# Designing a minibinder against an ASCH domain-containing protein

A leucine flanked by two prolines marks this site on the ASCH domain-containing protein of Cellulomonas sp. JZ18. Its loop shares the site with target strands that offer both backbone hydrogen bonds and hydrophobic side chains.

Target sequence: MWADYVAAHPGVAGDEYVVDRFGDSAALSDALLEVVLAGRKRATADLVAEFAARGEPLPRIGSHWVVCDGAGRPRLVLRSTDLRIATFGAVDERFAYDEGEDDRTLDSWRREHRRYWQRTCAARGAVWSEDDEIVLERFAVVWPPEHADG

Starting minibinder, 66 residues: MKTEVKVAYNLDGEEKELTVEIEDLDLKDYQVSAFPKETKNGEQQLPIFGQNKKDRSLRRYYLKLD

Predicted structure:
């Protein structure tokens, strides 16, 4: 995956990248990957604290992510195109739509992300707060060529 | 000890760059990221995070955008 991407785009040689999956379960990872492949999902959100807890770097503009499916197999390379910080109540309908999950509404986004962050925070012994800062990331699919955005 | 760091961010569809001075941060041990944040009253802020490369702990700095 990464080596093939670099062969086609030599200018990214030596760039750092993260290998990870969406979500916190194999089933969720597969489901969210399908939404990306369908062309609907082009944004993702996670708590600033969750990056630190997972031992993962915070993203930077142009940072790469090799996304795995639920079986741990690499499927896509993404590149960060926009990064913002927001609290839960500041996330708007446009971001919920660009994240492309469920019915793409803000109500659904709030319900599912509240459930998700309550679960992930509890798993690490923390209590989720709506004042916790969220990394709001928009991305482009850059590899493989059959799924690339342009 | 002060260190000059260039940070890149996107605001309103434009890629921008800012040089900031950060105290007591060794770039060998930390990565630096910047993330625009809009407050309730529409004021733009620029949180800047120094993340330790080994333990992923965070240091946080704030700038107010123009």

All structures and outcomes here come from computation, not experiment.

Initially, binder strand 3 pairs with the target backbone at Ile85, while binder Phe35 and Phe49 both touch target Leu58 and Ile85. Swaps are always in the binder, and each variant is built on and compared with the incumbent, the best design so far.

## Variant 1: N10D and F49H

What do an acid in strand 1 and a histidine in strand 4 do?

Result: The variant is far inferior by the score, and the starting design stays. Binder Asn10 touches target Ile61 and hydrogen-bonds to the Thr81 backbone, while binder Phe49 rests against target Val48, Leu58 and Ile85. The variant cannot be placed reliably, so its contacts are unknown. A polar ring may suit that hydrophobic patch poorly, but either swap could be responsible.

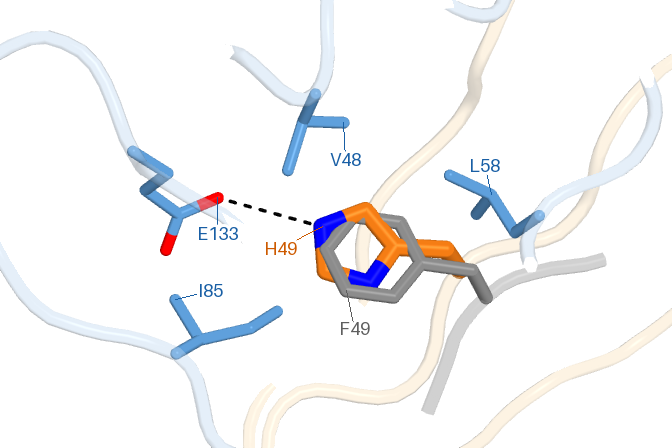
F49H near target Val48, Leu58, Ile85 and Glu133, with the old side chain gray, the new one orange and target residues blue. Throughout, dashed lines are the polar contacts of just the one model drawn; some don't hold up in repeat predictions, and the text doesn't count them.

## Variant 2: D29K and P36V

What follows from reversing a loop charge and replacing a strand 3 proline?

Result: This variant comes out far ahead in the prediction and becomes the incumbent. Binder Pro36 pairs only with target Ile85, whereas Val36 also bonds to the Leu83 backbone and touches Arg84. Valine has the backbone NH that proline lacks, which plausibly extends the strand pairing. Elsewhere, binder Glu15 gains a salt bridge to target Arg79. Position 29 has no steady contact either way, though its contribution is not separated.

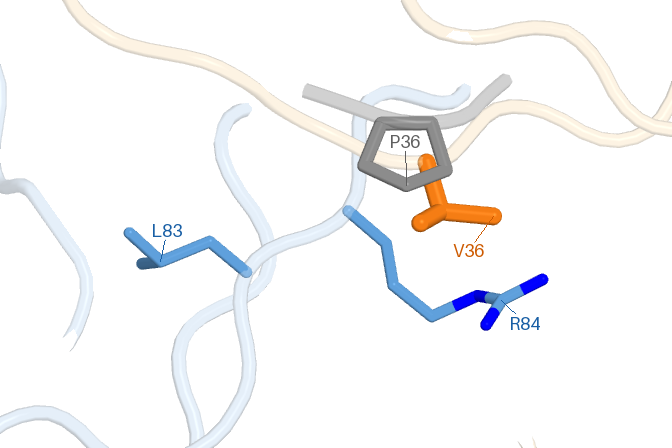
P36V beside target Leu83 and Arg84.

## Variant 3: R56F and R60E

How does strand 5 fare without these arginines?

Result: The score is about level, and the incumbent stays. Binder Arg56 lies along target Gly55, Glu56 and Pro57, bonding to the Gly55 backbone. Phe56 gives up that bond and Pro57 but reaches Ala52. At binder position 60, a salt bridge to target Glu133 becomes a like-charge approach. The contacts do not explain why this costs so little.

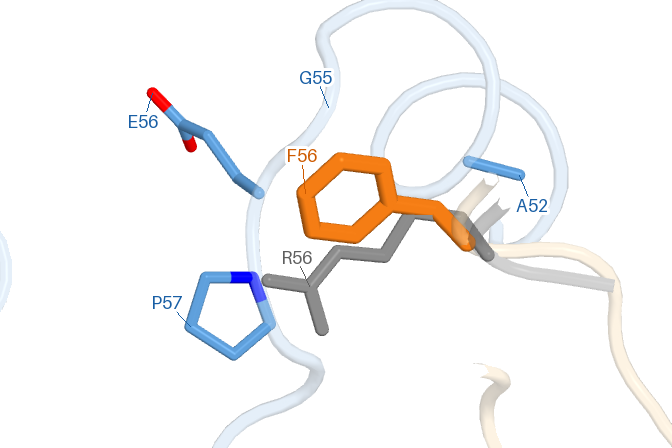
R56F with target Ala52, Gly55, Glu56 and Pro57.

## Variant 4: F35Y and V36T

What do hydroxyl groups do in strand 3?

Result: The prediction is essentially unchanged, so neither swap is kept. Binder Phe35 touches target Leu58, Leu83, Arg84, Ile85 and Val135. Tyr35 loses Leu58 and Val135 but hydrogen-bonds to the Pro59 backbone. Binder Thr36 keeps the strand pairing without touching target Arg84. Gains and losses may cancel.

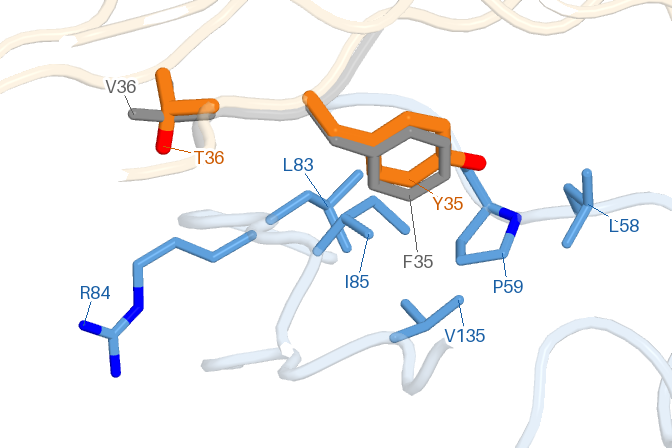
F35Y and V36T among target Leu58, Pro59, Leu83, Arg84, Ile85 and Val135.

## Variant 5: Y9F and F49E

What happens when strand 1 loses a hydroxyl and strand 4 gains an acid?

Result: A weaker binder is expected, and the incumbent holds. Binder position 9 only grazes target Ile61 with either ring. Binder Glu49 keeps target Leu58, loses Ile85 and brings negative charge near Glu133, making it the likelier cause.

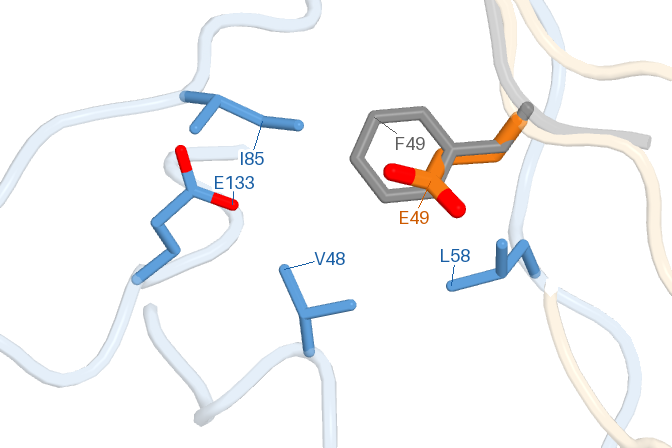
F49E near target Val48, Leu58, Ile85 and Glu133.

## Variant 6: A34W and V36I

How does extra bulk affect strand 3?

Result: The variant falls far behind in the prediction and is dropped. Binder Ala34 brushes target Leu83, while Trp34 finds no steady partner. Binder Ile36 retains the backbone pairing with target Ile85 but loses Leu83 and Arg84. Binder Asn10 also lets go of target Thr81 and Asp82. Either larger side chain may shift the strand.

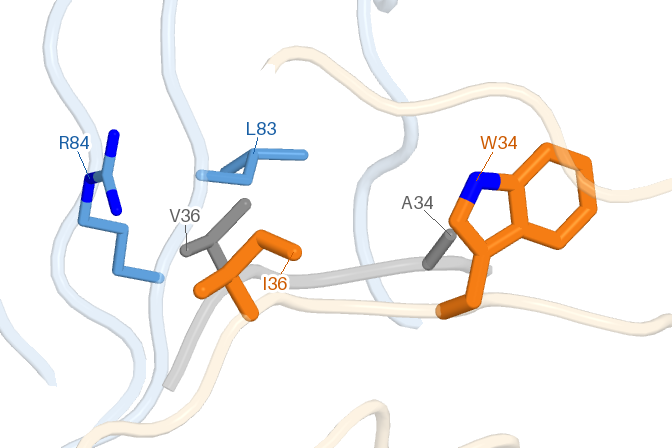
V36I and A34W beside target Leu83 and Arg84.

## Variant 7: Q31R

What does arginine do at the other end of strand 3's contacts?

Result: The variant is superior by the score and takes over as incumbent. Binder Gln31 only skims the target. Arg31 forms a salt bridge with target Glu16, lies against Pro57 and Arg60, and bonds to the Leu58 backbone. Binder Val32 gains a backbone hydrogen bond to target Arg60. These additions apparently outweigh having two arginines close together.

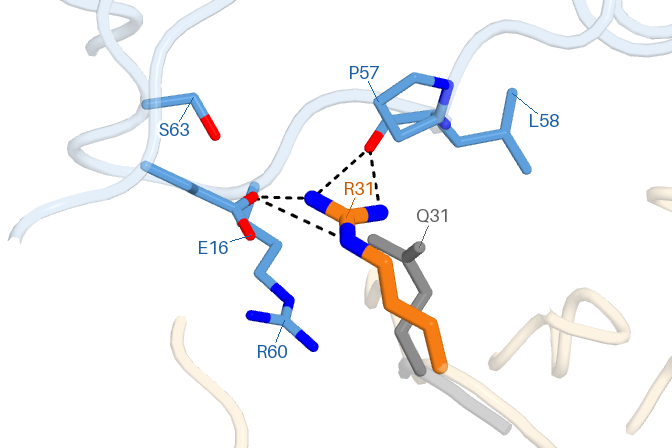
Q31R with target Glu16, Pro57, Leu58, Arg60 and Ser63.

## Variant 8: E15K and K37D

What comes of reversing charges in strands 2 and 3?

Result: A much weaker binder is predicted, so the incumbent remains. Binder Lys15 still touches target Ile61 but loses glutamate's salt bridge to Arg79, an arginine it may repel. Binder position 37 has only marginal contact with target Ile85 before and after. The two reversals cannot be judged separately.

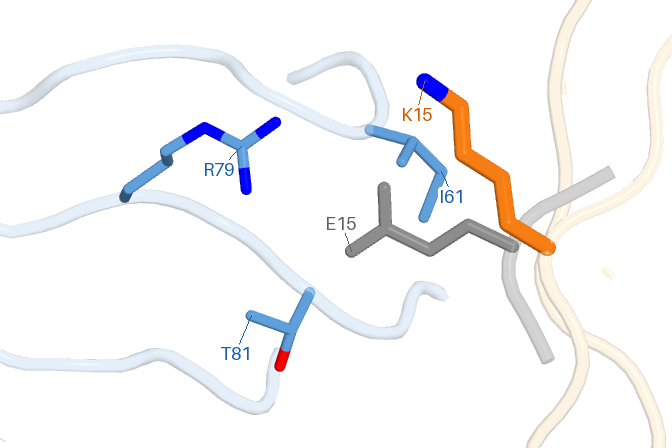
E15K near target Ile61, Arg79 and Thr81.

## Variant 9: E15R and F35Y

How does arginine in strand 2 combine with tyrosine in strand 3?

Result: By the score this variant is far inferior, and it is set aside. Binder Arg15 loses both target Ile61 and Arg79. Binder Tyr35 again trades target Val135 for a bond to the Pro59 backbone. Since tyrosine is tolerated in variant 4, suspicion falls on the positive charge at 15.

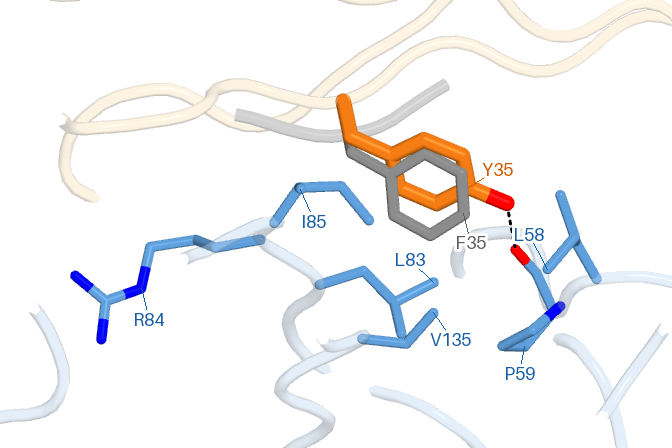
F35Y among target Leu58, Pro59, Leu83, Arg84, Ile85 and Val135.

## Variant 10: R31Q and R56K

What happens with glutamine back at 31 and lysine at 56?

Result: The pair comes out behind in the prediction and is not kept. Binder Gln31 returns to fleeting contacts, and binder Val32 loses its bond to target Arg60. Binder Lys56 touches only target Gly55, giving up the backbone bond there along with Glu56 and Pro57. Both swaps thin the contact with this loop, which probably explains the drop.

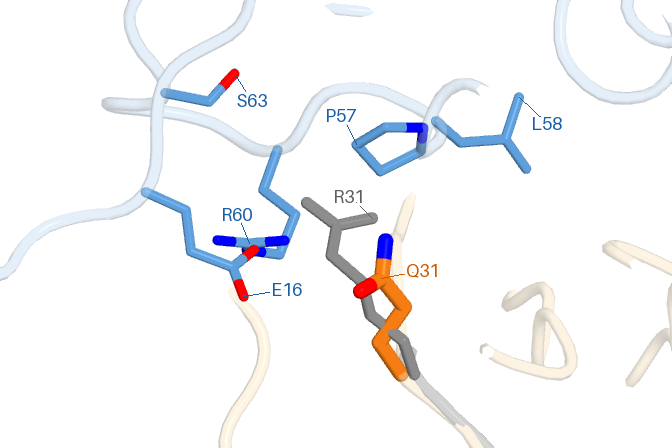
R31Q with target Glu16, Pro57, Leu58, Arg60 and Ser63.

## Variant 11: R31K and V32I

How do two conservative swaps in strand 3 fare?

Result: The variant is expected to be a far weaker binder, leaving the incumbent in place. Binder Lys31 keeps the salt bridge to target Glu16 and the Leu58 backbone bond but loses Pro57. Binder Ile32 loses the backbone bond to target Arg60. These modest changes do not fully explain so large a fall.

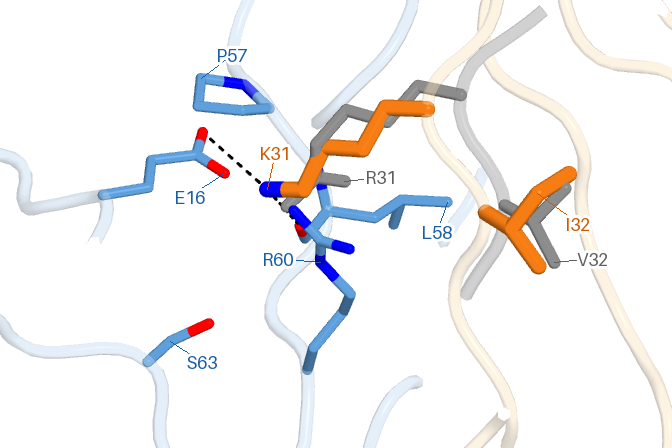
R31K and V32I near target Glu16, Pro57, Leu58, Arg60 and Ser63.

## Variant 12: P47H and R56N

What do histidine in strand 4 and asparagine in strand 5 bring?

Result: This variant comes out ahead in the prediction and is the new incumbent. Binder His47 loses proline's contact with target Ile85. Binder Asn56 touches target Ala52 and Gly55 instead of stretching along Glu56 and Pro57. Elsewhere, binder Phe35 reaches target Pro59, and binder Lys37 forms a salt bridge with target Glu133. The benefit may be indirect, and neither swap can claim it alone.

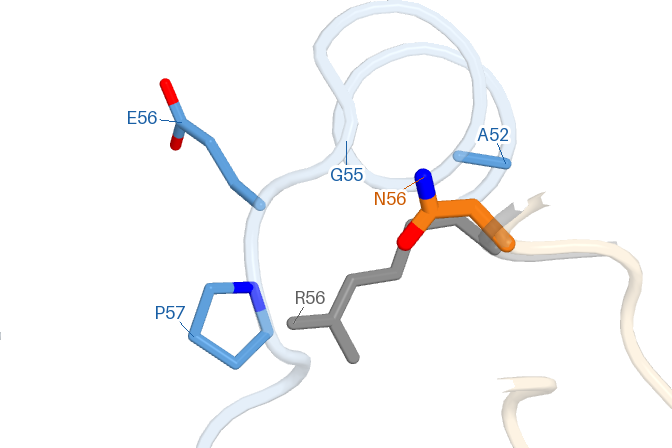
R56N with target Ala52, Gly55, Glu56 and Pro57.

## Variant 13: R31N

What does a short amide do at position 31?

Result: The score barely moves, and Arg31 stays. Binder Asn31 loses all of arginine's steady contacts, including the salt bridge to target Glu16, while binder Ser33 regains a bond to the target's Pro59 backbone. That may compensate, but Arg31 appears dispensable in this background.

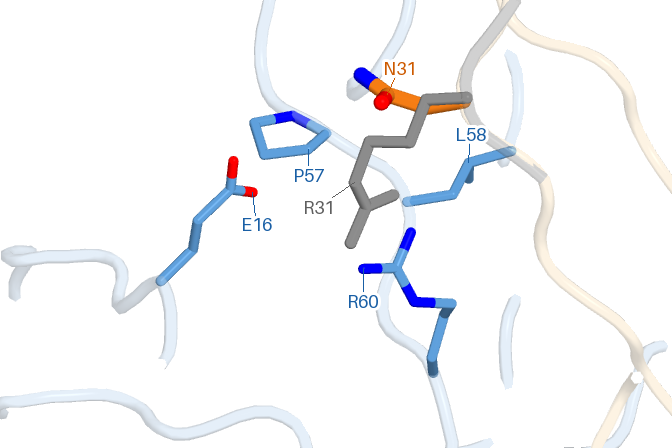
R31N near target Glu16, Pro57, Leu58 and Arg60.

## Variant 14: A8K and E14K

How do added lysines affect strands 1 and 2?

Result: The prediction is about even, and the incumbent stands. Binder Lys8 touches target Ile61 as alanine does, and position 14 has no steady contact either way. Binder Glu15 loses its salt bridge to target Arg79, suggesting that losing this bridge alone does not explain variants 8 and 9.

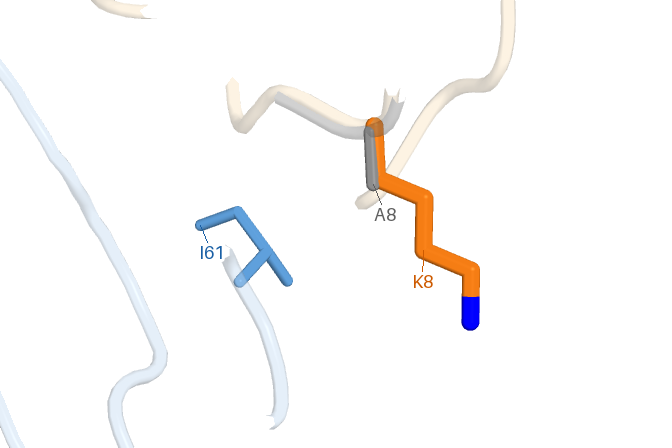
A8K beside target Ile61.

## Variant 15: A8K and N10A

What if Lys8 comes with a shorter side chain at 10?

Result: The two designs are comparable by the score, so nothing is carried forward. Binder Lys8 again keeps target Ile61. Binder Ala10 still touches target Asp82 but loses asparagine's bond to the Thr81 backbone, which seems to matter little here.

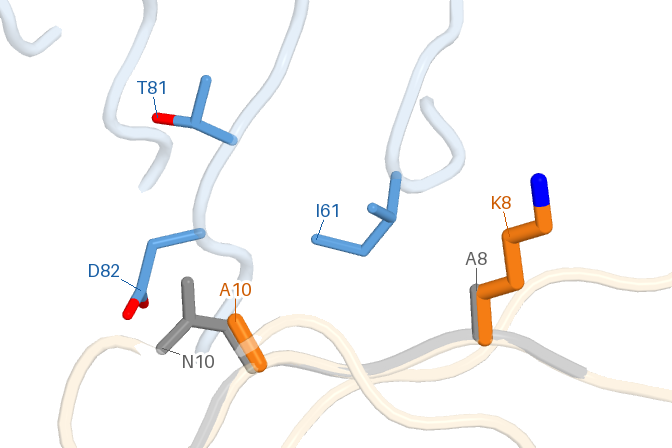
N10A and A8K near target Ile61, Thr81 and Asp82.

## Variant 16: Q44D and Q51I

What follows from replacing two strand 4 glutamines?

Result: The variant lands far behind in the prediction and is discarded. Binder Gln51 hydrogen-bonds to the backbone of target Glu56 and Leu58, whereas Ile51 merely touches Leu58. Binder Asn56 also loses target Ala52 and Gly55. Asp44 gives up only a glancing contact with target Arg84, so the missing hydrogen bonds are the likelier cause.

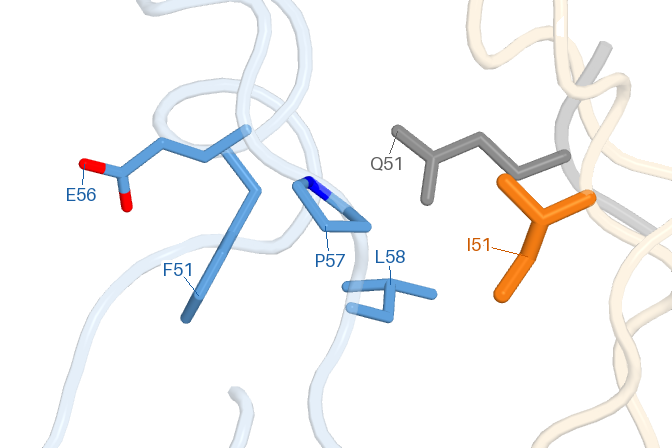
Q51I with target Phe51, Glu56, Pro57 and Leu58.

## Variant 17: F49E

What does glutamate at 49 do by itself?

Result: It is expected to give a weaker binder, and Phe49 stays. Binder Glu49 keeps target Leu58 but loses Val48 and Ile85 and sits near the like-charged Glu133. This isolated swap supports a preference for a hydrophobic side chain here, consistent with variants 1 and 5.

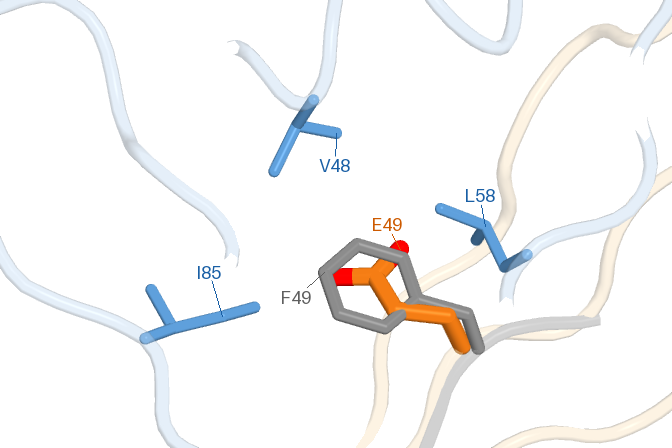
F49E beside target Val48, Leu58 and Ile85.

## Variant 18: A34V and F35M

How do valine and methionine serve in strand 3?

Result: The variant is inferior by the score and is not adopted. Binder Val34 brushes target Leu83 just as alanine does, and Met35 touches the same target residues as Phe35. The contacts leave the drop unexplained, though a flexible chain may fit less snugly than a ring.

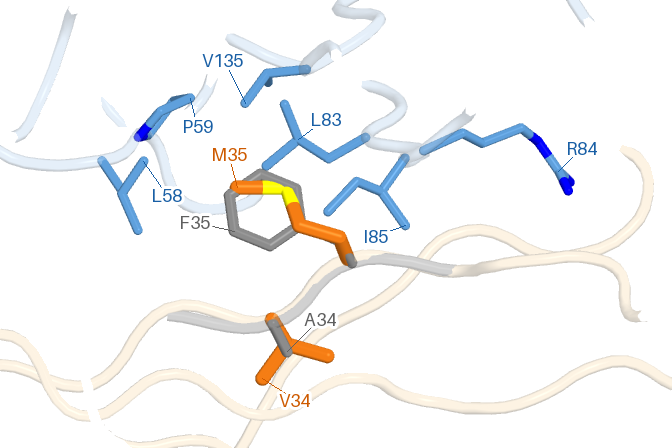
F35M and A34V among target Leu58, Pro59, Leu83, Arg84, Ile85 and Val135.

## The final design

Variant 12 is the best overall, carrying D29K, Q31R, P36V, P47H and R56N. It is far superior to the start by the score, and its interface is predicted with confidence.

Final sequence: MKTEVKVAYNLDGEEKELTVEIEDLDLKKYRVSAFVKETKNGEQQLHIFGQNKKDNSLRRYYLKLD

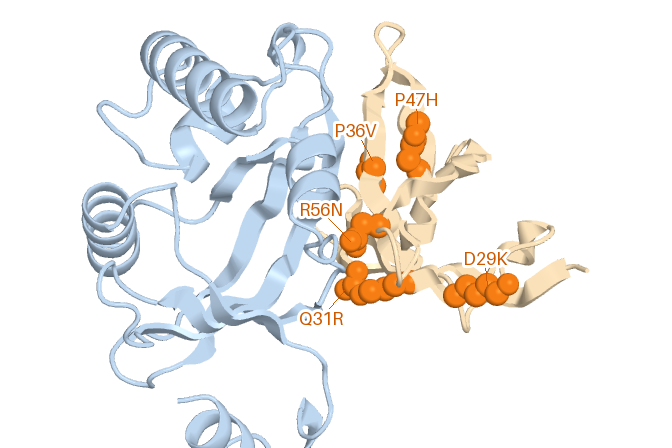
The final complex, with the target pale blue, the binder pale orange and side chains that differ from the start as orange spheres.

## What this target wants

The predictions favor a binder strand paired with the backbone of target Leu83 and Ile85, with valine or threonine at binder position 36. They favor aromatic rings over the hydrophobic patch around target Leu58 and Ile85: phenylalanine at 49, and phenylalanine or possibly tyrosine at 35. Glutamine at binder position 51 suits the backbone of the target's loop. Arginine at 31, reaching target Glu16, helps in one background but is replaceable in another. Binder positions 8, 56 and 60 appear more permissive.

The clearest thing to avoid is an acid at binder position 49. On evidence from paired swaps, the predictions also disfavor positive charge at 15 near target Arg79, a hydrophobic replacement for Gln51, and extra bulk at 32, 34 or 36.